How does a protein hold on to a helical surface where oily side chains lie beside charged ones? It has to cover leucines, methionines and aromatic rings closely enough to exclude water, while leaving partners for any polar groups it buries. That is the problem this site on a DUF1825 domain-containing protein from Eurybiavirus poses for a nanobody. All structures and binding outcomes here are computer predictions, not measurements.

Target sequence: MKFFQSEVVQQELHQMQELYMDINKMGLMLSLDQKKEQLQKMMRLIEIQQTMYMRVSLSEDPEAKKLVDQVKNAAAMLGMPKEEIGPQFYDKLKENVRKMMKELPE

Starting nanobody: QVQLQESGGGLVQPGGSLRLSCAASGFTLSSKAMRWYRQAPGEEREFVAFILWSIGLTNYADSVKGRFTISRDNGKNTLYLQMNSLKPEDTAVYFCVAVDPSGDESWGQGTQVTVSS

Structure prediction before any mutation:
Amino acid sequence: MKFFQSEVVQQELHQMQELYMDINKMGLMLSLDQKKEQLQKMMRLIEIQQTMYMRVSLSEDPEAKKLVDQVKNAAAMLGMPKEEIGPQFYDKLKENVRKMMKELPE
Amino acid sequence: QVQLQESGGGLVQPGGSLRLSCAASGFTLSSKAMRWYRQAPGEEREFVAFILWSIGLTNYADSVKGRFTISRDNGKNTLYLQMNSLKPEDTAVYFCVAVDPSGDESWGQGTQVTVSS
């Protein structure tokens, strides 16, 4: 399990980049269904990043320290402020996405 | 060329409100991460709020949550910060920031907010 952490983190970074690109391609004039789809992709992106951050941050593996900065840099490239990233940051973002989902008309 | 111009700062009494504006040129606001930062005299720059992506995912520093609202008007390509229930601790120069995909930040020149009796 520990020896997979570097490869798993790199795979998750790739998945995050794909989700980010998908969100950016959707444009500005979104139908209601497209808004729901974008919010769902945002939730998945945040969840993957949270899992990746926690796995790396809580690992006792010395290699994990080298990966923490990569995870934080990936968040920063998505526009999230690096200095705000921490254990509770992703829970706050997920709650904000849930609020936005609730506010959409049915 | 990315350019950001803040306005709307001023002197206000505690409990008052201000609305800051950041006019952007050279890019479309809604396709980028946009942030507000502030810096009090002698202090490090402090994160205030961000708005991300076309749908507008927002987040706030704990010190301003519930009092400040980040928003944008895509038709005017302008970012806003509505500041309510202002406190002396909110006194600072407020900066609008745009973040490109490489992580590079483009900063405005700032607008002064002073909260005092």

Numbering runs sequentially along each chain, without an antibody scheme. Mutations are always in the binder, and target residues are labelled as such. Each step is made on, and compared with, the baseline: the best design so far.

In the starting model, the CDR2 loop supplies most of the nonpolar contact. From the framework, Y37 hydrogen-bonds to target E83, F47 rests against target P81 and E84, and D62 forms a salt bridge with target K92.

Step 1. Does the R35N/F50S/L52Y variant gain or lose affinity for the target?

Prediction: It loses affinity. In the baseline, R35 hydrogen-bonds to the backbone of target G79, F50 covers target P81, F89 and L93, and L52 lies against target G79 and M80. Shortening the first two side chains and enlarging the third probably spoils the fit around this target loop. The variant has no reliable modelled pose, so its own contacts are unknown.

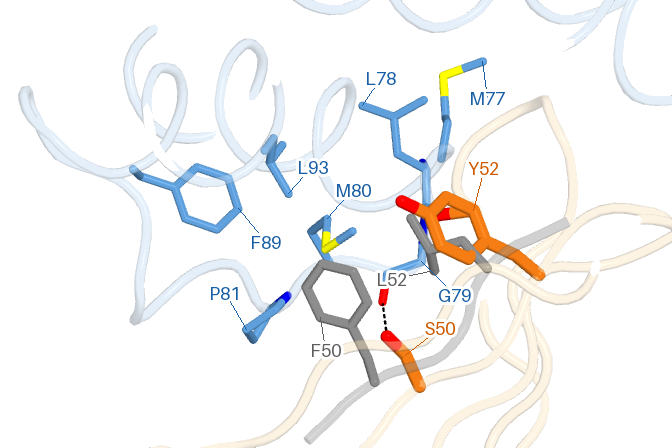
L52Y and F50S near target G79, M80, P81 and F89, with old side chains gray, new ones orange and target residues blue. Dashes in these pictures mark polar contacts in a single prediction; the description keeps to bonds found in a majority of the models.

Step 2. Would K32Y/L52G strengthen the binder's grip?

Prediction: No, it weakens the grip. K32, in CDR1, has no steady contact to lose, whereas glycine at 52 removes the side chain that meets target G79 and M80. That loss is the likelier cause, though the variant cannot be placed with confidence.

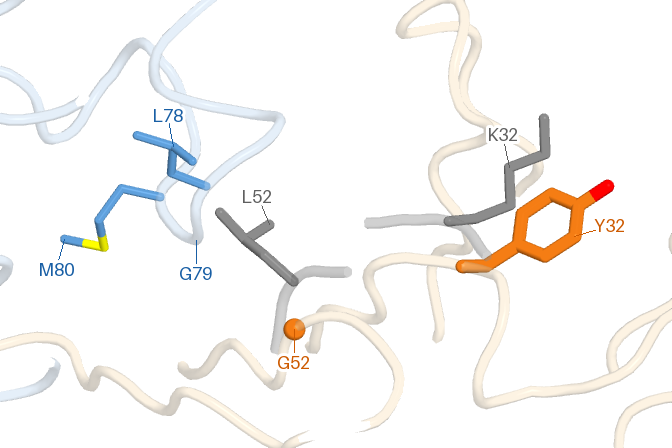
L52G and K32Y with target L78, G79 and M80.

Step 3. Is L52N/S54A a stronger binder?

Prediction: No, it is weaker. Asparagine brings a polar amide to a spot that leucine fills with hydrocarbon. Alanine lacks the hydroxyl of S54, a residue that hydrogen-bonds to target Q38 and the backbone of target G27. Either change could matter, and the pose is too uncertain to say which.

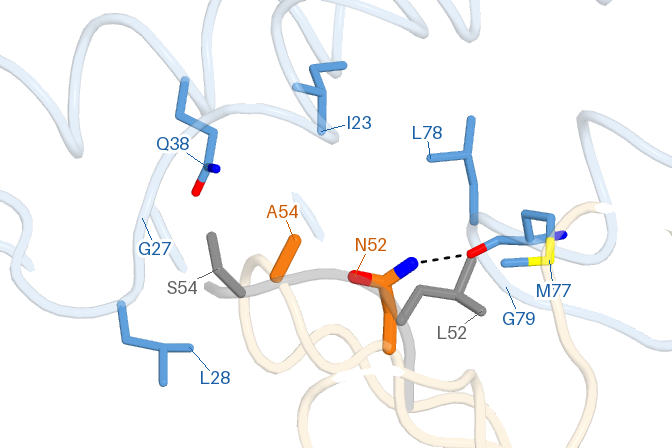
S54A and L52N with target G27, Q38, L78 and G79.

Step 4. Can you tell whether S54Y/N59T damages the interface?

Prediction: Yes, binding likely suffers. Tyrosine keeps a hydroxyl at 54, but holds it much farther from the backbone, perhaps beyond the reach of serine's partners. Threonine also reshapes the CDR2 contact that N59 makes with target L93. No dependable pose emerges.

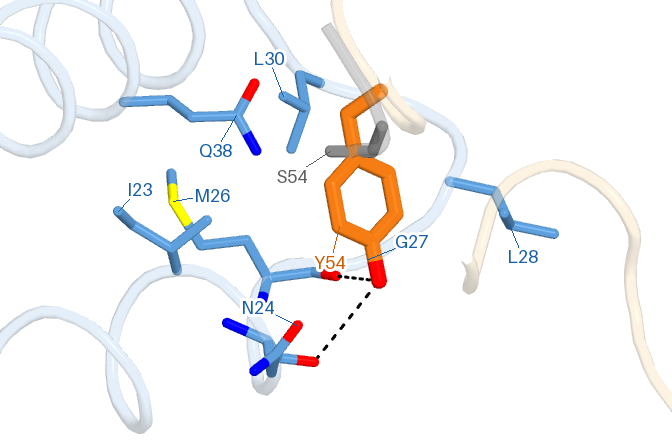
S54Y with target I23, G27, L28 and Q38.

Step 5. Does R35L/F50L/W53A improve recognition of the target?

Prediction: No, recognition worsens. W53 spreads its large ring over target Y20, I23 and M42, a surface that alanine cannot cover. The variant also gives up the R35 side chain's ability to hydrogen-bond and the ring of F50. With three plausible losses and no secure pose, none can be singled out.

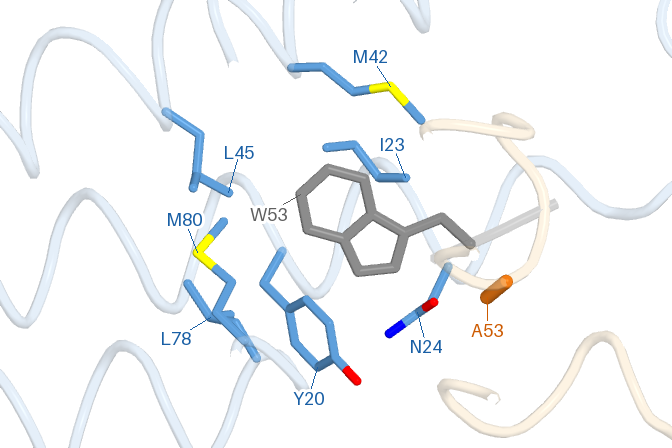
W53A, laid onto the baseline pose, with target Y20, I23 and M42.

Step 6. Does F50Y/L57I/N59G raise or lower affinity?

Prediction: It lowers affinity, and the pose becomes uncertain. Tyrosine adds a hydroxyl where F50 faces nonpolar target residues. Isoleucine moves the branch point of L57, which rests on target N96 and V97, and glycine removes the side chain beside target L93. Even modest changes may add up when they share a patch.

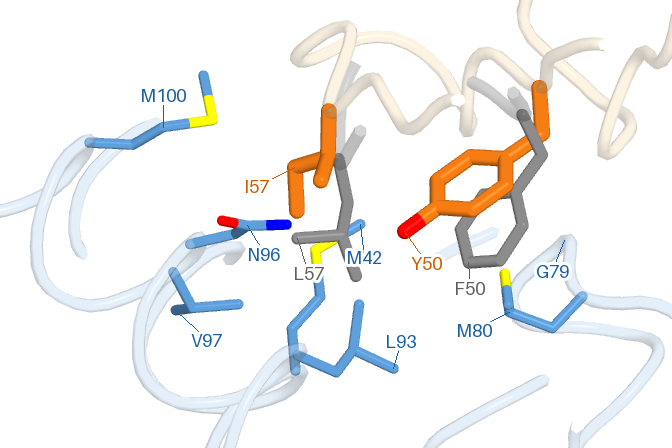
L57I and F50Y with target M80, L93, N96 and V97.

Step 7. Would S54L/T58Q/P101L tighten the binder's hold?

Prediction: No, the hold loosens. Leucine at 54 offers no side-chain hydrogen bond to target Q38. T58 binds target N96 through its backbone, which glutamine retains, and P101 in CDR3 only grazes target M77. Position 54 is thus a reasonable suspect, although no trustworthy pose confirms it.

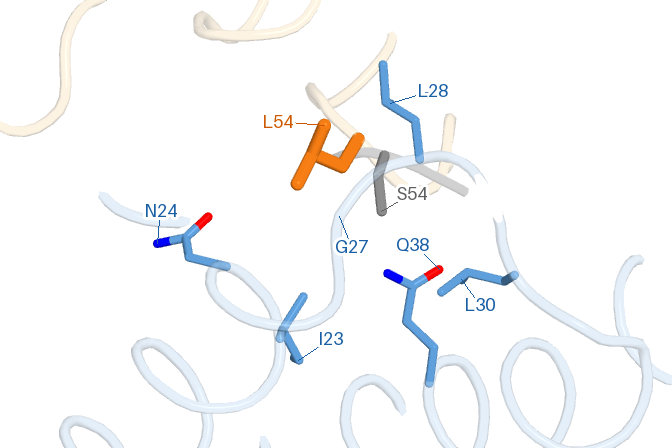
S54L with target I23, G27, L30 and Q38.

Step 8. Does L52M/S54T make a stronger binder?

Prediction: No, a weaker one, with no settled pose. Methionine keeps the nonpolar character that faces target G79 and M80, and threonine keeps the hydroxyl near target Q38. Shape may matter as much as chemical class here, but the contacts do not explain the result.

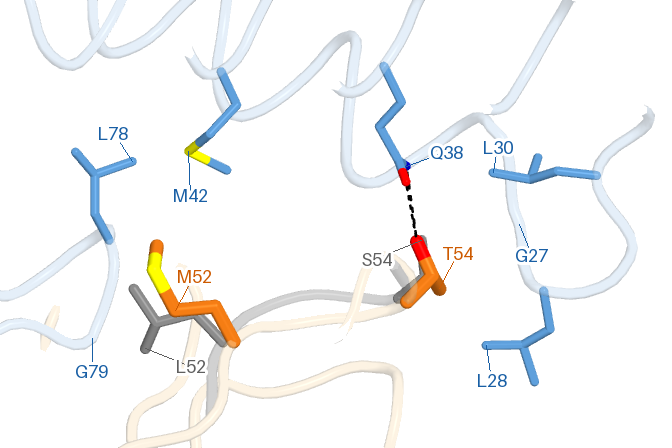
S54T and L52M with target G27, Q38, L78 and G79.

Step 9. Would F50N/S54G/L57Y harm the interface?

Prediction: Yes, binding probably suffers. Asparagine is a small, polar substitute for the ring on target P81, F89 and L93. Glycine loses the serine hydroxyl, while tyrosine may crowd target N96 and V97. These remain inferences, because the model cannot place the variant firmly.

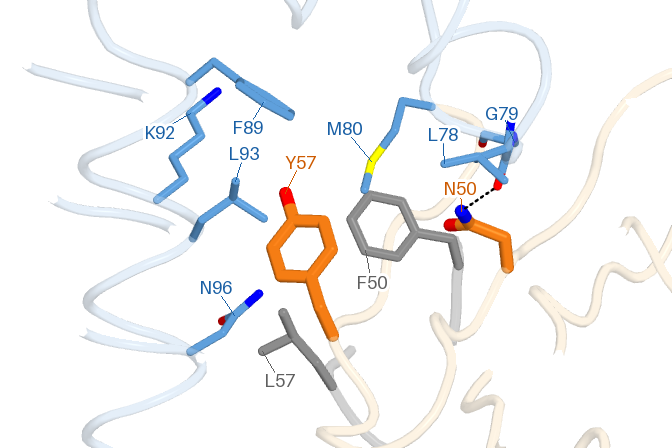
L57Y and F50N with target F89, K92, L93 and N96.

Step 10. Does T58L/P101I confer better recognition?

Prediction: No, recognition declines, and the pose is doubtful. Leucine could in principle keep the backbone bond to target N96, and proline contributes little contact with target M77. The baseline contacts offer no clear explanation.

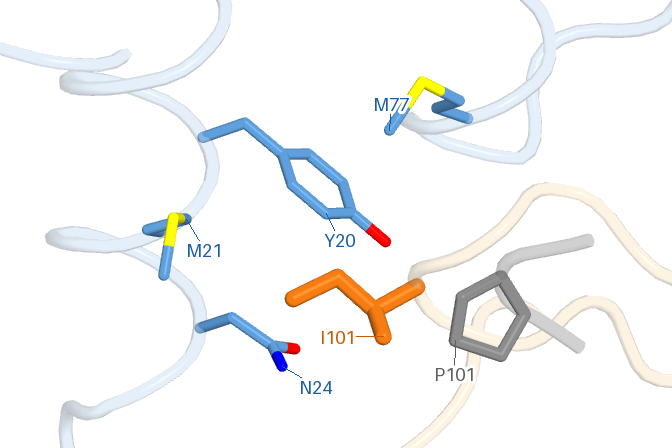
P101I with target Y20, M21, N24 and M77.

Step 11. Is affinity gained or lost with A33G/L57T?

Prediction: It is lost. A33, in CDR1, sets its methyl group against target G79, and glycine removes it. Threonine is shorter and more polar than the leucine on target N96 and V97. Both changes plausibly thin the packing, though there is no convincing pose to inspect.

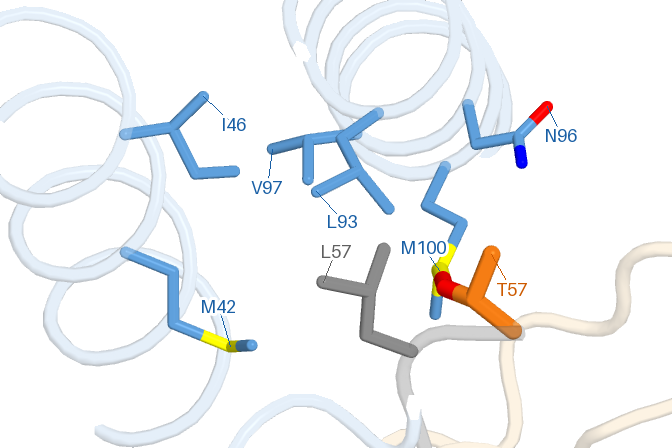
L57T with target M42, L93, N96 and V97.

Step 12. Would R35K/I55G give a firmer grip?

Prediction: No, the grip weakens. I55 sits among target K35, Q38, L39, M42 and M100, so glycine probably leaves a gap and makes the loop more flexible. Lysine preserves the charge of the binder's R35 but not its hydrogen-bonding geometry. The variant's placement is unresolved.

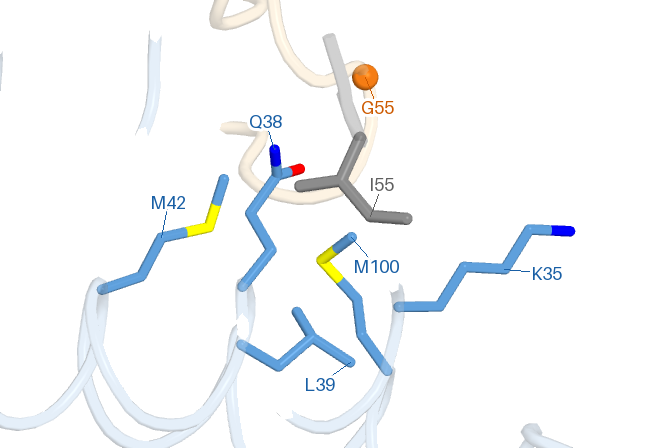
I55G, laid onto the baseline pose, with target K35, Q38, L39, M42 and M100.

Step 13. Is the T28Y/G56A/T58S variant a stronger binder?

Prediction: No, it binds more weakly and has no clear pose. T28 only brushes target L28, G56 only brushes target M100, and T58 uses its backbone to bind. Glycine may permit a CDR2 turn that alanine strains, but the contacts alone leave the cause open.

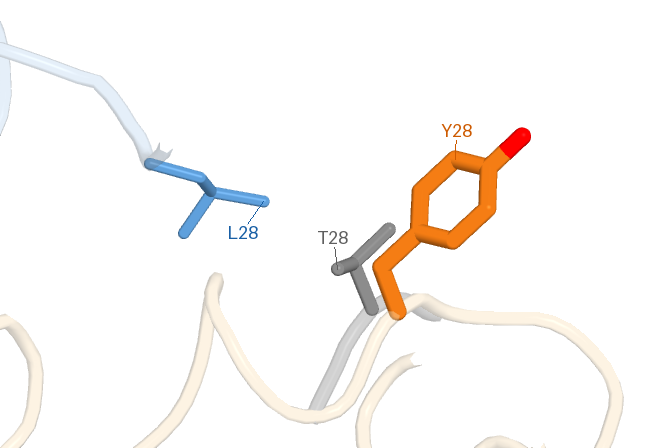
T28Y, laid onto the baseline pose, with target L28.

Step 14. Can you tell whether I55L/T58E/P101Y damages the interface?

Prediction: No, it likely benefits binding. L55 keeps isoleucine's contacts with target K35, Q38 and L39, including the backbone hydrogen bond to Q38, and trades target M42 and M100 for L30. E58 preserves the backbone bond to target N96. Y101 lies against target Y20, where proline only skimmed target M77.

Leucine's different branching or the new aromatic contact could account for the gain, but the step does not separate them. All three mutations enter the baseline.

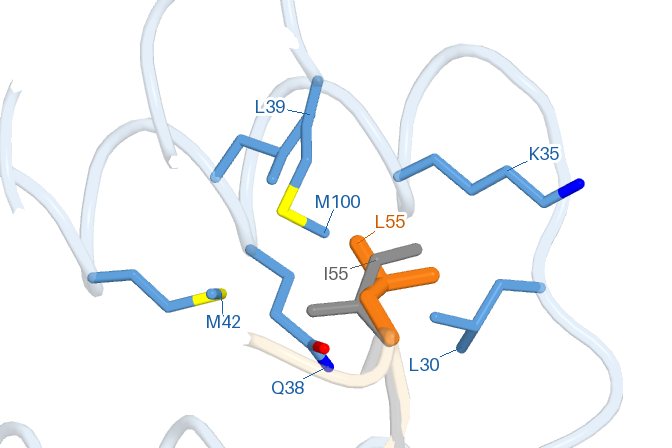
I55L with target L30, K35, Q38 and L39.

Step 15. Does E58T/Y101G improve recognition of the target?

Prediction: Yes, recognition improves greatly. Threonine returns to 58, and the backbone bond to target N96 persists. G101 gives up the contact with target Y20 and only grazes target M77. Elsewhere, W53 gains contact with target I46, while S54 loses its hydrogen bond to target Q38, L55 leaves target K35, and framework N74 leaves target L28.

One reading is that removing bulk from CDR3 lets the binder settle with W53 deeper among nonpolar residues. Restoring threonine, or removing the negative charge, may also contribute. This becomes the baseline, carrying I55L and P101G relative to the start.

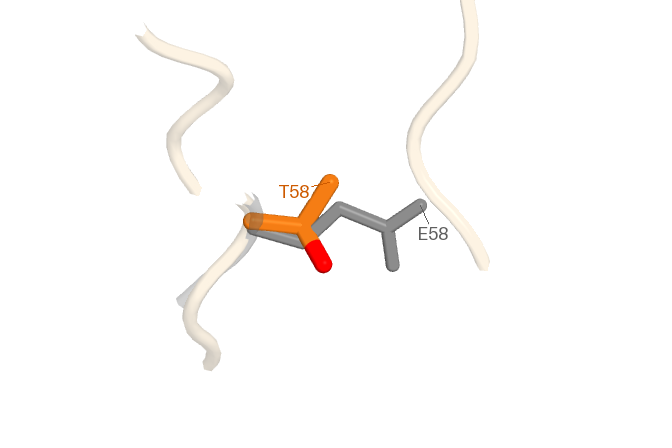
E58T, with no target residue close enough to be drawn.

Step 16. Does the S54I/L57F variant gain or lose affinity?

Prediction: It loses a great deal. In this baseline, S54 sits lightly against target I23, N24 and M26, while L57 nestles among target M42, L93, N96 and V97. Both replacements are larger and may not fit, although no reliable pose shows a clash.

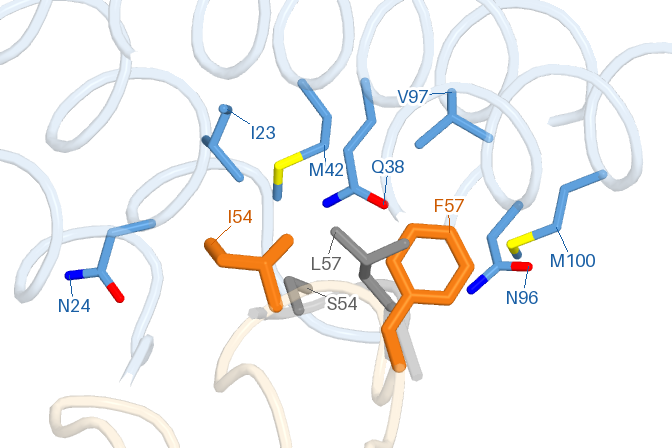
L57F and S54I with target I23, N24, M42 and V97.

Step 17. Would F50G/L52Q strengthen the grip?

Prediction: No, it weakens the grip sharply, and the pose is uncertain. Glycine strips away the ring covering target P81, F89 and L93, and glutamine puts a polar group where leucine meets target G79. Much of the nonpolar cover for this patch is probably lost.

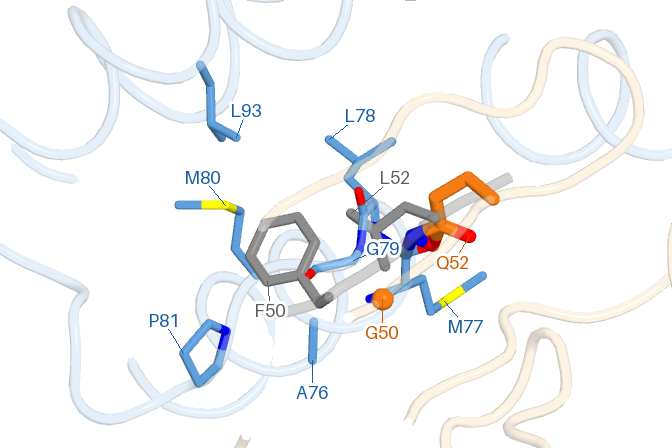
L52Q and F50G with target G79, M80, P81 and L93.

Step 18. Is L55F/L57V/G103T a stronger binder?

Prediction: No, it is far weaker. Phenylalanine enlarges the leucine lying on target L39 and M42, while valine shortens the one reaching target L93 and V97. Threonine adds bulk where CDR3 passes close to target A76 and M77. All three could disturb the fit, and the model finds no firm placement.

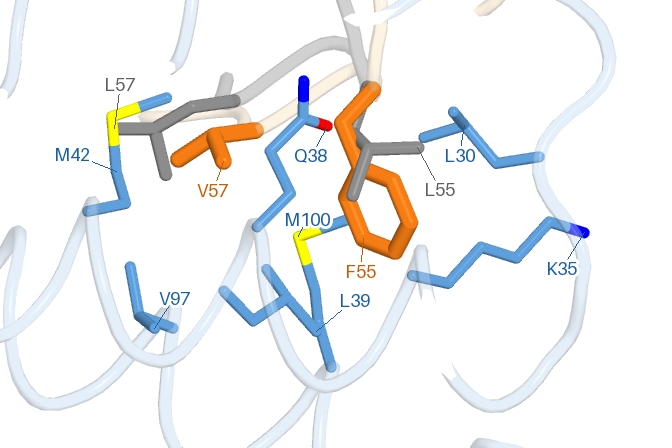
L55F and L57V with target L39, M42, V97 and M100.

Step 19. Would S54L/L57A damage the interface?

Prediction: Yes, binding likely suffers severely. Alanine cannot span the space that L57 fills between target M42 and V97, and leucine at 54 may crowd target I23 and N24. With the pose again in doubt, their shares of the loss are unknown.

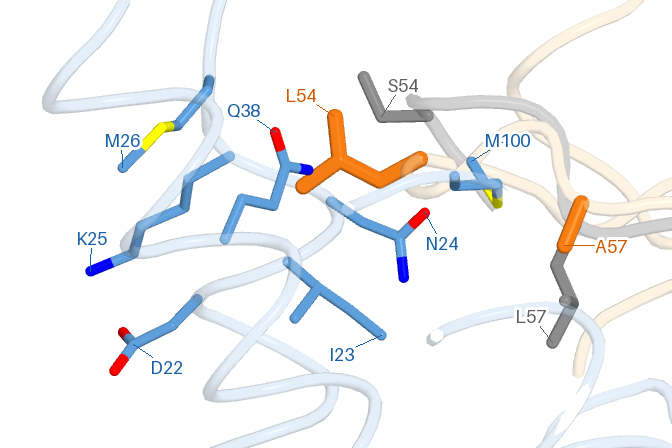
L57A and S54L, laid onto the baseline pose, with target I23, N24, Q38 and M100.

The best design overall is the one from step 15, I55L/P101G. It has a confidently modelled interface and is predicted to bind far better than the start.

Final nanobody: QVQLQESGGGLVQPGGSLRLSCAASGFTLSSKAMRWYRQAPGEEREFVAFILWSLGLTNYADSVKGRFTISRDNGKNTLYLQMNSLKPEDTAVYFCVAVDGSGDESWGQGTQVTVSS

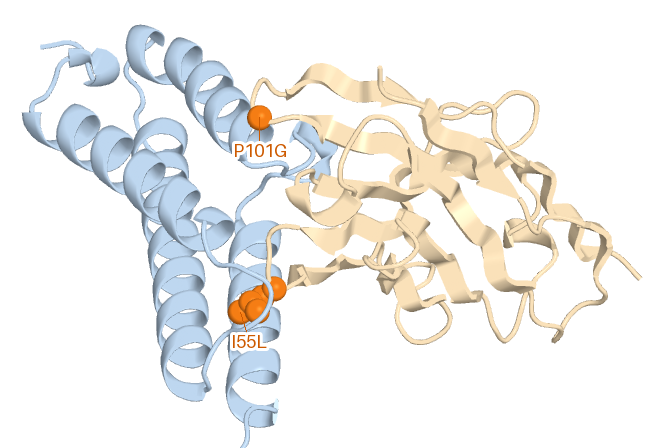
The whole final complex, with the target pale blue, the binder pale orange and side chains that differ from the start as orange spheres.

What does this target want from a binder? The predictions favor a closely fitted, largely nonpolar CDR2. In the final model, W53 lies among target Y20, I23, M42, L45, I46 and M80 and hydrogen-bonds to the backbone of target L78. F50 supplies a second ring over target P81, F89 and L93. Leucines suit position 52 against target G79, position 55 against target L39 and M42, and position 57 against target M42, L93, N96 and V97.

Around that core, the favored design sets A33 against target G79 and F47 against target P81 and E84. Its polar anchors are R35 to the target G79 backbone, Y37 to target E83, N59 and the T58 backbone to target N96, and D62 to target K92. Framework K65 sits near the like-charged target K99, a possible liability that no step tests.

The predictions also favor serine at 54, even without its bond to target Q38, and glycine at 101 paired with threonine at 58. They argue against removing the rings at 50 and 53, stripping the side chain from 55, or replacing L52 and L57, even with similar residues. Because every step changes several positions together, these preferences are better supported as a set than one by one.